# Designing a nanobody against SdhE

The target is the bacterial FAD assembly factor SdhE.

Target sequence: MSRFHNSYYKVLDLTDLKKKTLWQCRRGLWELDAILTPFVENHFQNLDINQQNLLIKLLSYEDIDIFDILVTKKQVDLDNEMTKLVNLILSKHLETTKESI

Starting nanobody, numbered sequentially along the chain: QVQLVETGGGLVQAGGSLRLSCAASGRTQNIKAMAWFRQAPGTEREFVALIGLLGVAKYADSVKGRFVISRDNDKNMAYLQMNSLKSEDTAIYYCGAANVLRHRGITDPSAYDYWGQGTQVTVSS

Predicted complex (target, then binder):
Amino acid sequence: MSRFHNSYYKVLDLTDLKKKTLWQCRRGLWELDAILTPFVENHFQNLDINQQNLLIKLLSYEDIDIFDILVTKKQVDLDNEMTKLVNLILSKHLETTKESI
Amino acid sequence: QVQLVETGGGLVQAGGSLRLSCAASGRTQNIKAMAWFRQAPGTEREFVALIGLLGVAKYADSVKGRFVISRDNDKNMAYLQMNSLKSEDTAIYYCGAANVLRHRGITDPSAYDYWGQGTQVTVSS
């Protein structure tokens, strides 16, 4: 079922793709999950298809590499489009933490 | 190695406030989370609050709305502002720090790699 469904992304509705992406946000690293899950839950539907694919690619990385990209910012050799997505994720997180200001 | 030192404990009347501080020193660049736990006589060490590098926080239900955790990453400090203190808040408060914090078990003392010696908080009626 799932392996031949990879070729059917254009047939899946946004809700199904969002649910699969939310499942992939469950990394097991606490702060990473707390950043990624709200981003997907609240903003996935506003991403264009290229940004959605980049997010799925980001979520395919190892947990420590994702953590280094998003939290410690030690990963510096991202291409331009992945960097734009990372900055968007972080900006939405900062908006959540700064709502009272 | 990381060393943690708690300060700010003391005796306070019920309804009062205290602010605890935890200073981290040594090889602090790998610390991903800092937390406060507490232990009253005859009990196990109990989770109070934790905070991550980007400010994500979690609280025990018993302190939510009364306690505020914060951190200053540049100074390697964590703080616990304790308001509306109750007699059941009387305990030794311990600062903990973790290099890696798995989503499962973040309230378990075994998830934390470093501990301070603790500071006593006593809430009198």

Every structure here, and every gain or loss in binding, is a computed estimate rather than a measurement.

## The binder's CDR2 and CDR3 loops

The first step makes two replacements in the binder, L50->F in CDR2 and R102->D in CDR3. The starting design has no reliable pose, so neither old residue has known contacts. What verdict would you give this pair? Unfavourable; predicted binding goes down. The variant cannot be placed either, which leaves the reason open. The starting design remains the parent, the best design so far, on which each step builds.

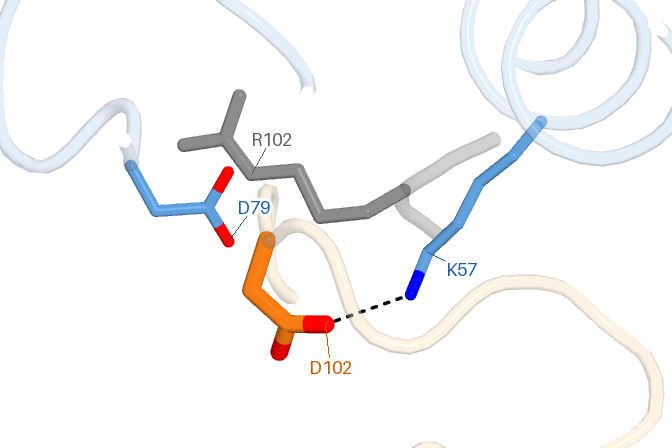
R102->D near target K57 and D79, with the old binder laid onto the new pose, the old side chain gray, the new one orange and target residues blue. Throughout, dashed lines are the polar contacts of just the one model drawn; the description keeps to bonds found in a majority of the models.

Next come L53->F and L54->I, at CDR2 leucines whose partners are also unknown. How should this variant rank against the parent? Below it, by prediction. Both positions stay hydrophobic but change shape, and without a dependable pose no contact explains the loss.

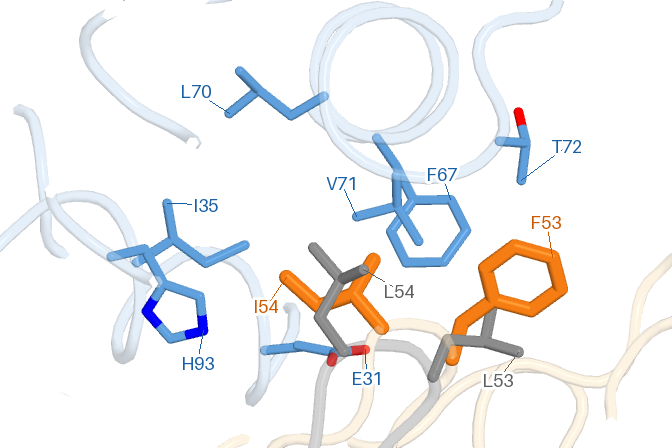
L53->F and L54->I near target E31, V71, T72 and H93.

Now take A57->T in CDR2 and R104->K in CDR3, again with no contacts to go on. True or false: the binder now binds less well than the parent. False; it is predicted to bind better, and becomes the parent. A credible pose appears, in which T57 grazes target W30 and K104 has no lasting partner. So little contact does not explain the gain, and neither replacement can claim it alone.

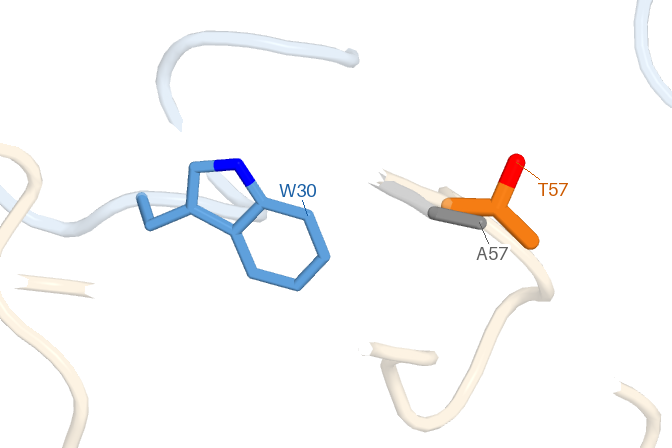
A57->T beside target W30.

## Around target W30 and E31

Binder G52 lightly touches target W30 and E31, while binder L101 rests against W30 and shares a backbone hydrogen bond with it. Would G52->A with L101->P bind more weakly or more strongly? More weakly, the model suggests, and the pose becomes uncertain. Proline has no amide hydrogen and restricts the backbone, so it may disrupt that bond. The alanine's own effect is hidden.

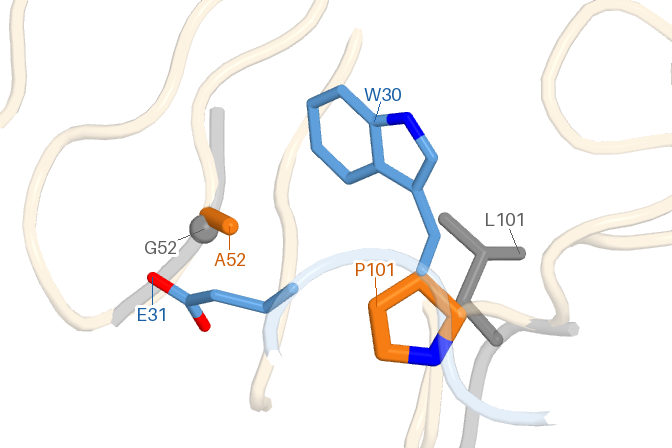
G52->A and L101->P beside target W30 and E31.

Binder L50 also lies against target W30. Binder L53 covers target V71 and T72, and its backbone hydrogen-bonds to E31. Is L50->E with L53->N better, worse or the same as the parent? Much worse, as computed, with no reliable pose left. Polar groups probably make poor substitutes for leucines that cover nonpolar surface.

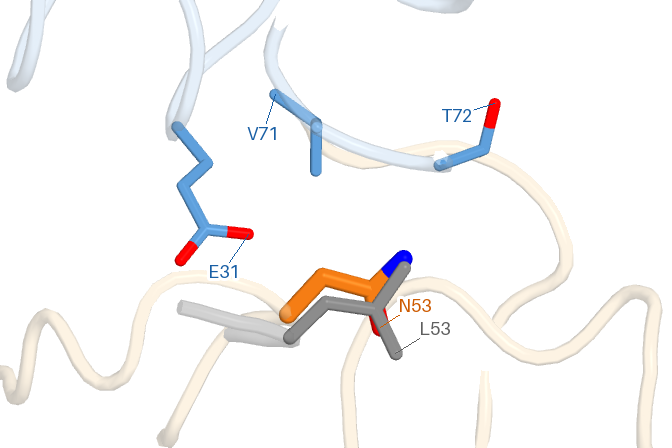
L53->N, laid onto the parent's pose, near target E31, V71 and T72.

Consider G52->E with L54->I. The glycine brushes target W30 and E31; the leucine touches target I35, V71 and H93, with backbone hydrogen bonds to E31 and H93. What is your verdict? Unfavourable; modelled binding falls and the pose is lost. A glutamate may crowd this spot and repel target E31. L54->I has now appeared in two losing variants, though never alone.

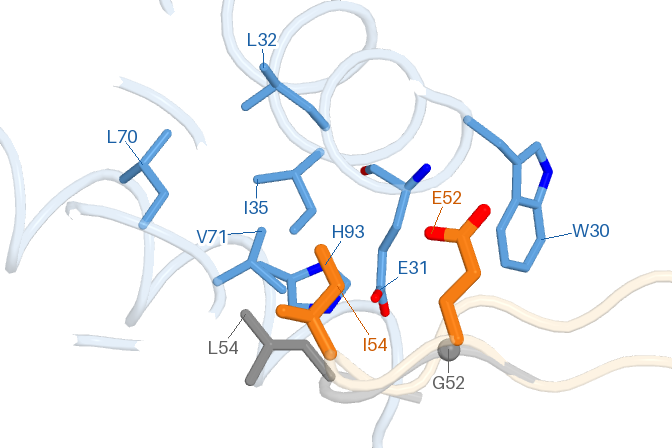
G52->E and L54->I, laid onto the parent's pose, near target W30, E31, I35, V71 and H93.

This step combines V56->I, L101->I and R102->Y. The valine contacts target W30, E31 and A34, the leucine holds W30 by packing and a backbone bond, and the arginine leans on target L29. Where should the variant rank? Below the parent in predicted binding. Yet contacts are added: I56 reaches target H93, Y102 adds target G28, and binder H103 hydrogen-bonds to target D33. I101 keeps its backbone bond but stops packing against W30, a loss that may outweigh those additions.

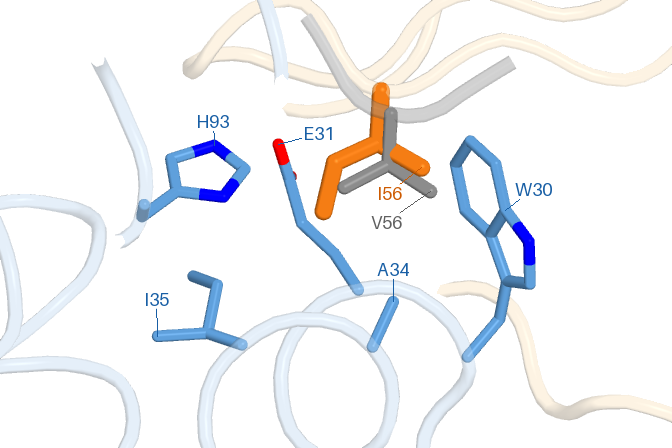
V56->I among target W30, E31, A34, I35 and H93.

## The target's helical surface

Binder K32, in CDR1, lies against target F67 and T72. L53 sits on target V71 and T72, and V56 on target W30, E31 and A34. True or false: with K32->V, L53->F and V56->W, binding falls below the parent's. True, and the predicted drop is large. The model can no longer place the binder with confidence. Two aromatic rings may overfill the CDR2 contact, although the shorter side chain at 32 could also contribute.

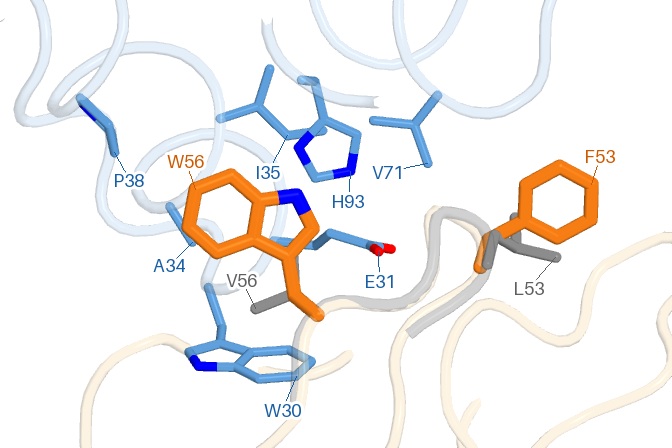
L53->F and V56->W, laid onto the parent's pose, near target W30, E31, A34 and V71.

What about V56->R with T57->M, where the valine meets target W30, E31 and A34 and the threonine just reaches W30? Weaker or stronger? Weaker, by prediction, and again without a trustworthy pose. Both new side chains are long, and there may be too little room beside the target helix.

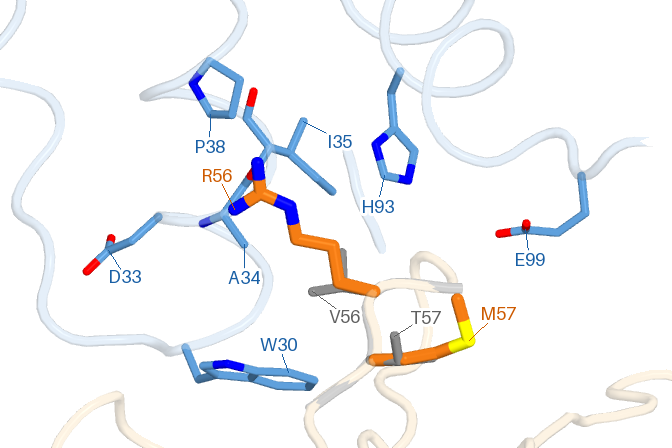
V56->R and T57->M, laid onto the parent's pose, near target W30, D33 and A34.

Binder L54 nestles among target I35, V71 and H93, and binder I106 rests on target W30. Is L54->H with I106->Y better, worse or the same? Far worse in the calculation, and no clear pose survives. Both replacements exchange an aliphatic side chain for a more polar ring, which may fit these surfaces badly.

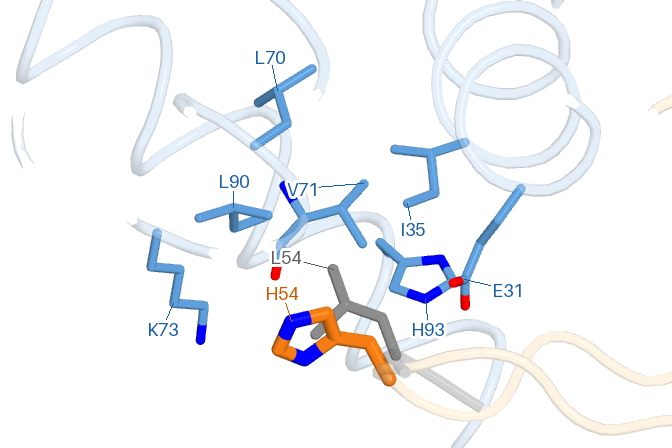
L54->H, laid onto the parent's pose, near target E31, I35, V71 and H93.

Now pair G52->A with V56->A. The glycine only skims target W30 and E31, while the valine touches both and A34 as well. What verdict would you give? Favourable; predicted binding rises sharply, and this becomes the parent. A52 now sits firmly against W30 and E31, A56 keeps only W30, and binder H103 hydrogen-bonds to target D33. Binder L54 gives up its packing with target I35 and H93, and binder R102 loosens from target L29.

Adding a methyl at 52 while trimming 56 may let CDR2 seat more comfortably, though the two effects cannot be separated. The earlier loss involving G52->A now looks more likely to have come from L101->P.

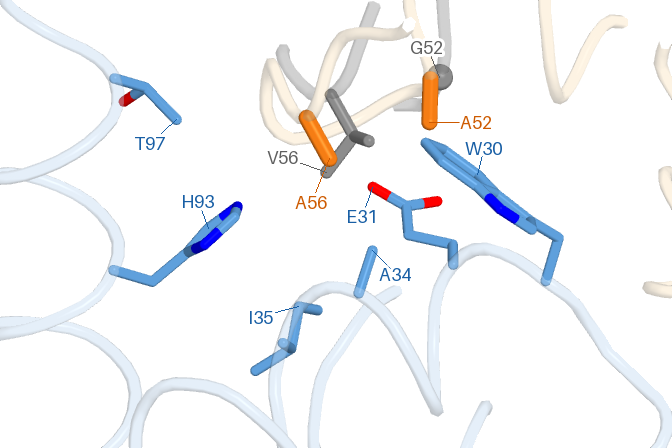
G52->A and V56->A near target W30, E31 and A34.

The next step makes A52->M, L54->Y and G55->Y. A52 presses on target W30 and E31, L54 touches V71 and bonds through its backbone to E31 and H93, and G55 grazes target E31 and T97. How should this variant rank? Far below the parent, the model predicts, and its placement becomes unreliable. All three side chains grow, probably more than this close approach allows.

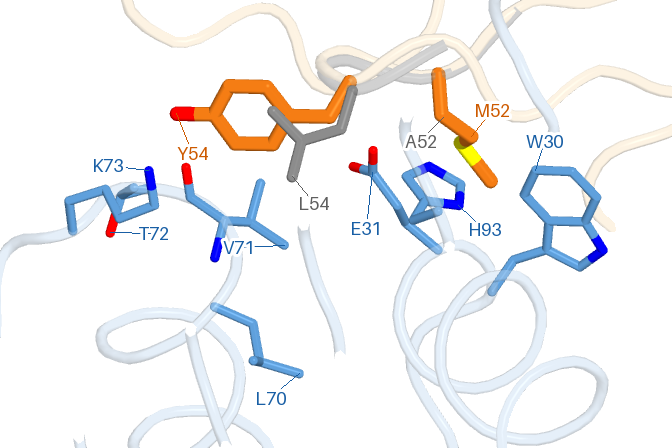
A52->M and L54->Y, laid onto the parent's pose, near target W30, E31, V71 and H93.

## The target's R27 to L29 loop and its neighbours

In CDR3, H103 contacts target W30 and D33, hydrogen-bonds to D33, and pairs backbone to backbone with target G28. I106 lies on W30, and A111 has no lasting partner. True or false: H103->T, I106->P and A111->E together weaken binding. False; predicted binding improves, and the variant becomes the parent.

T103 gives up D33 but keeps the G28 bond, nestles against G28, and hydrogen-bonds to the backbone of target R27, L29 and W30. P106 still meets W30, and E111 stays clear of the target. A small hydroxyl side chain plausibly suits this exposed backbone, and proline may stiffen CDR3, but neither is tested alone.

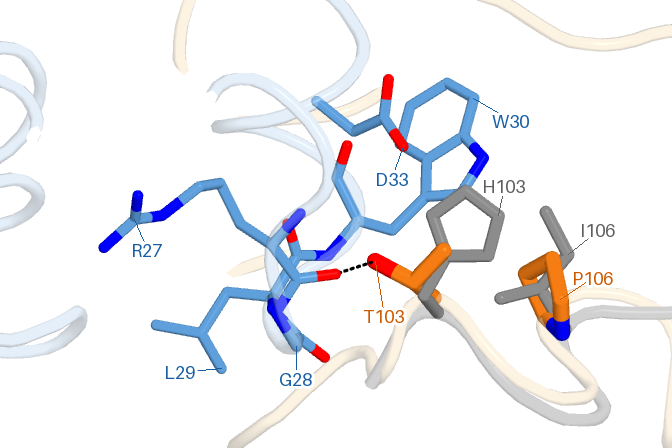
H103->T and I106->P near target R27, G28, L29, W30 and D33.

Binder V100 only brushes target L29, and binder R102 lightly touches G28, L29 and W30. Would V100->R with R102->L bind more weakly or more strongly? Much more weakly, by prediction. R100 finds no lasting partner, while L102 takes over the backbone bond and packing with W30 from binder L101. L101 shifts to target L29 and F67, binder K32 loses F67, and binder L54 regains target I35. CDR3 seems to slip by one residue into a poorer arrangement.

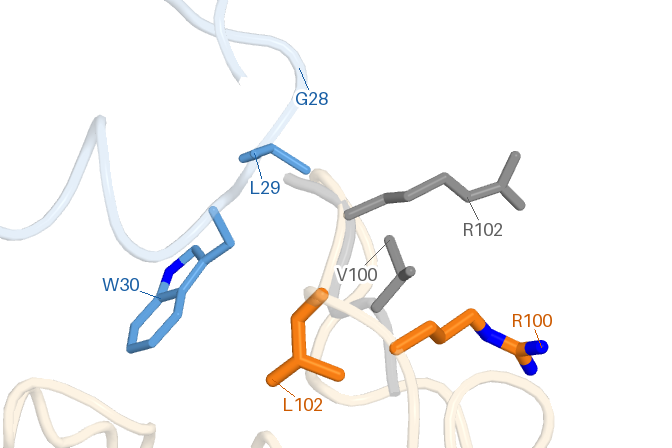
V100->R and R102->L near target G28, L29 and W30.

Binder K32 rests on target F67, and binder G105 makes no consistent contact. Is K32->L with G105->K better, worse or the same? Much worse, as modelled. L32 still touches F67 and K105 stays off the target, so the contacts do not explain the drop. CDR3 may need glycine's flexibility, or the lysine at 32 may matter in some other way.

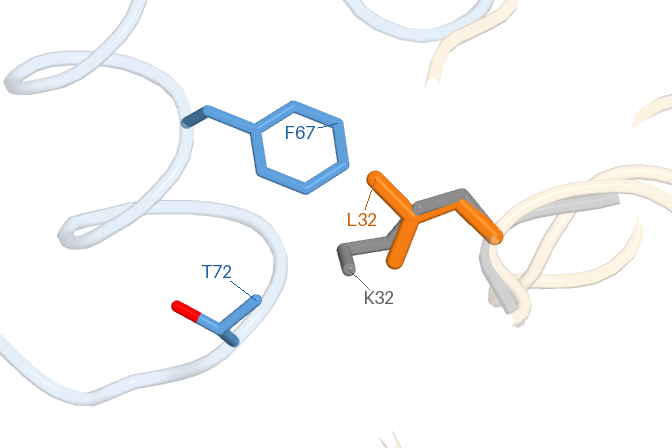
K32->L near target F67 and T72.

Take R102->L again, now with D113->Q. The arginine skims target G28, L29 and W30, and the aspartate has no steady partner. What is your verdict? Unfavourable; predicted binding falls steeply. Q113 stays clear of the target. L102 again displaces binder L101 from W30 toward target L29 and F67, and binder K32 again loses F67. The same shift with two different companions points to R102->L as the likely cause, perhaps because the new leucine competes for the tryptophan.

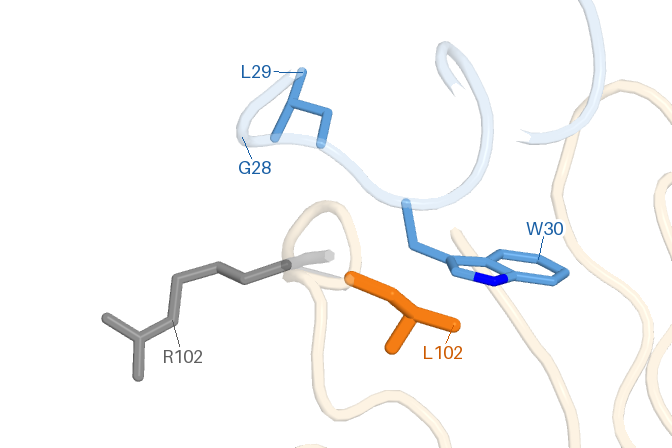
R102->L near target G28, L29 and W30.

## What SdhE wants from a binder

The best design overall carries G52->A, V56->A, A57->T, H103->T, R104->K, I106->P and A111->E. It has a confidently modelled interface and is predicted to bind far better than the start.

Final sequence: QVQLVETGGGLVQAGGSLRLSCAASGRTQNIKAMAWFRQAPGTEREFVALIALLGATKYADSVKGRFVISRDNDKNMAYLQMNSLKSEDTAIYYCGAANVLRTKGPTDPSEYDYWGQGTQVTVSS

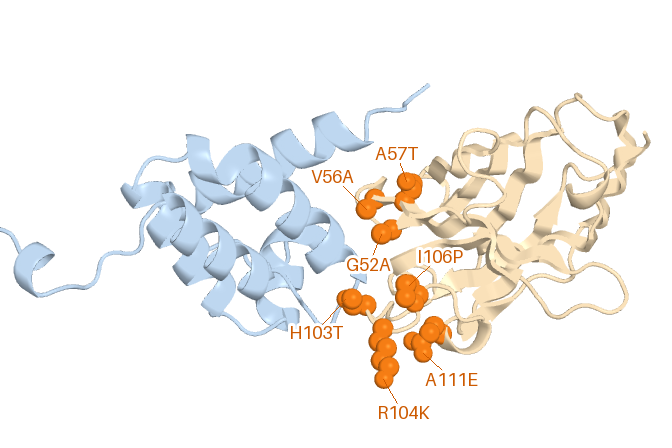
The final complex, with the target pale blue, the binder pale orange and side chains that differ from the start as orange spheres.

The predictions favour a binder built around target W30, enclosed by the nonpolar parts of binder L50, A52, A56, K58, L101 and P106. Positions 52 and 56 do best as a pair of alanines. Leucines at binder 53 and 54 cover target V71 while their backbones hydrogen-bond to target E31 and, for L54, H93. In CDR3, the model favours L101 bonded to the W30 backbone and a small polar threonine at 103 facing the target's R27 to W30 backbone. Binder K32, against target F67, is best retained.

Most of these preferences come from combined replacements, so they are inferences. The predictions argue against bulky or charged side chains at binder 52 to 56, polar substitutes for the CDR2 leucines, proline at 101, and a leucine at 102 that draws CDR3 out of register.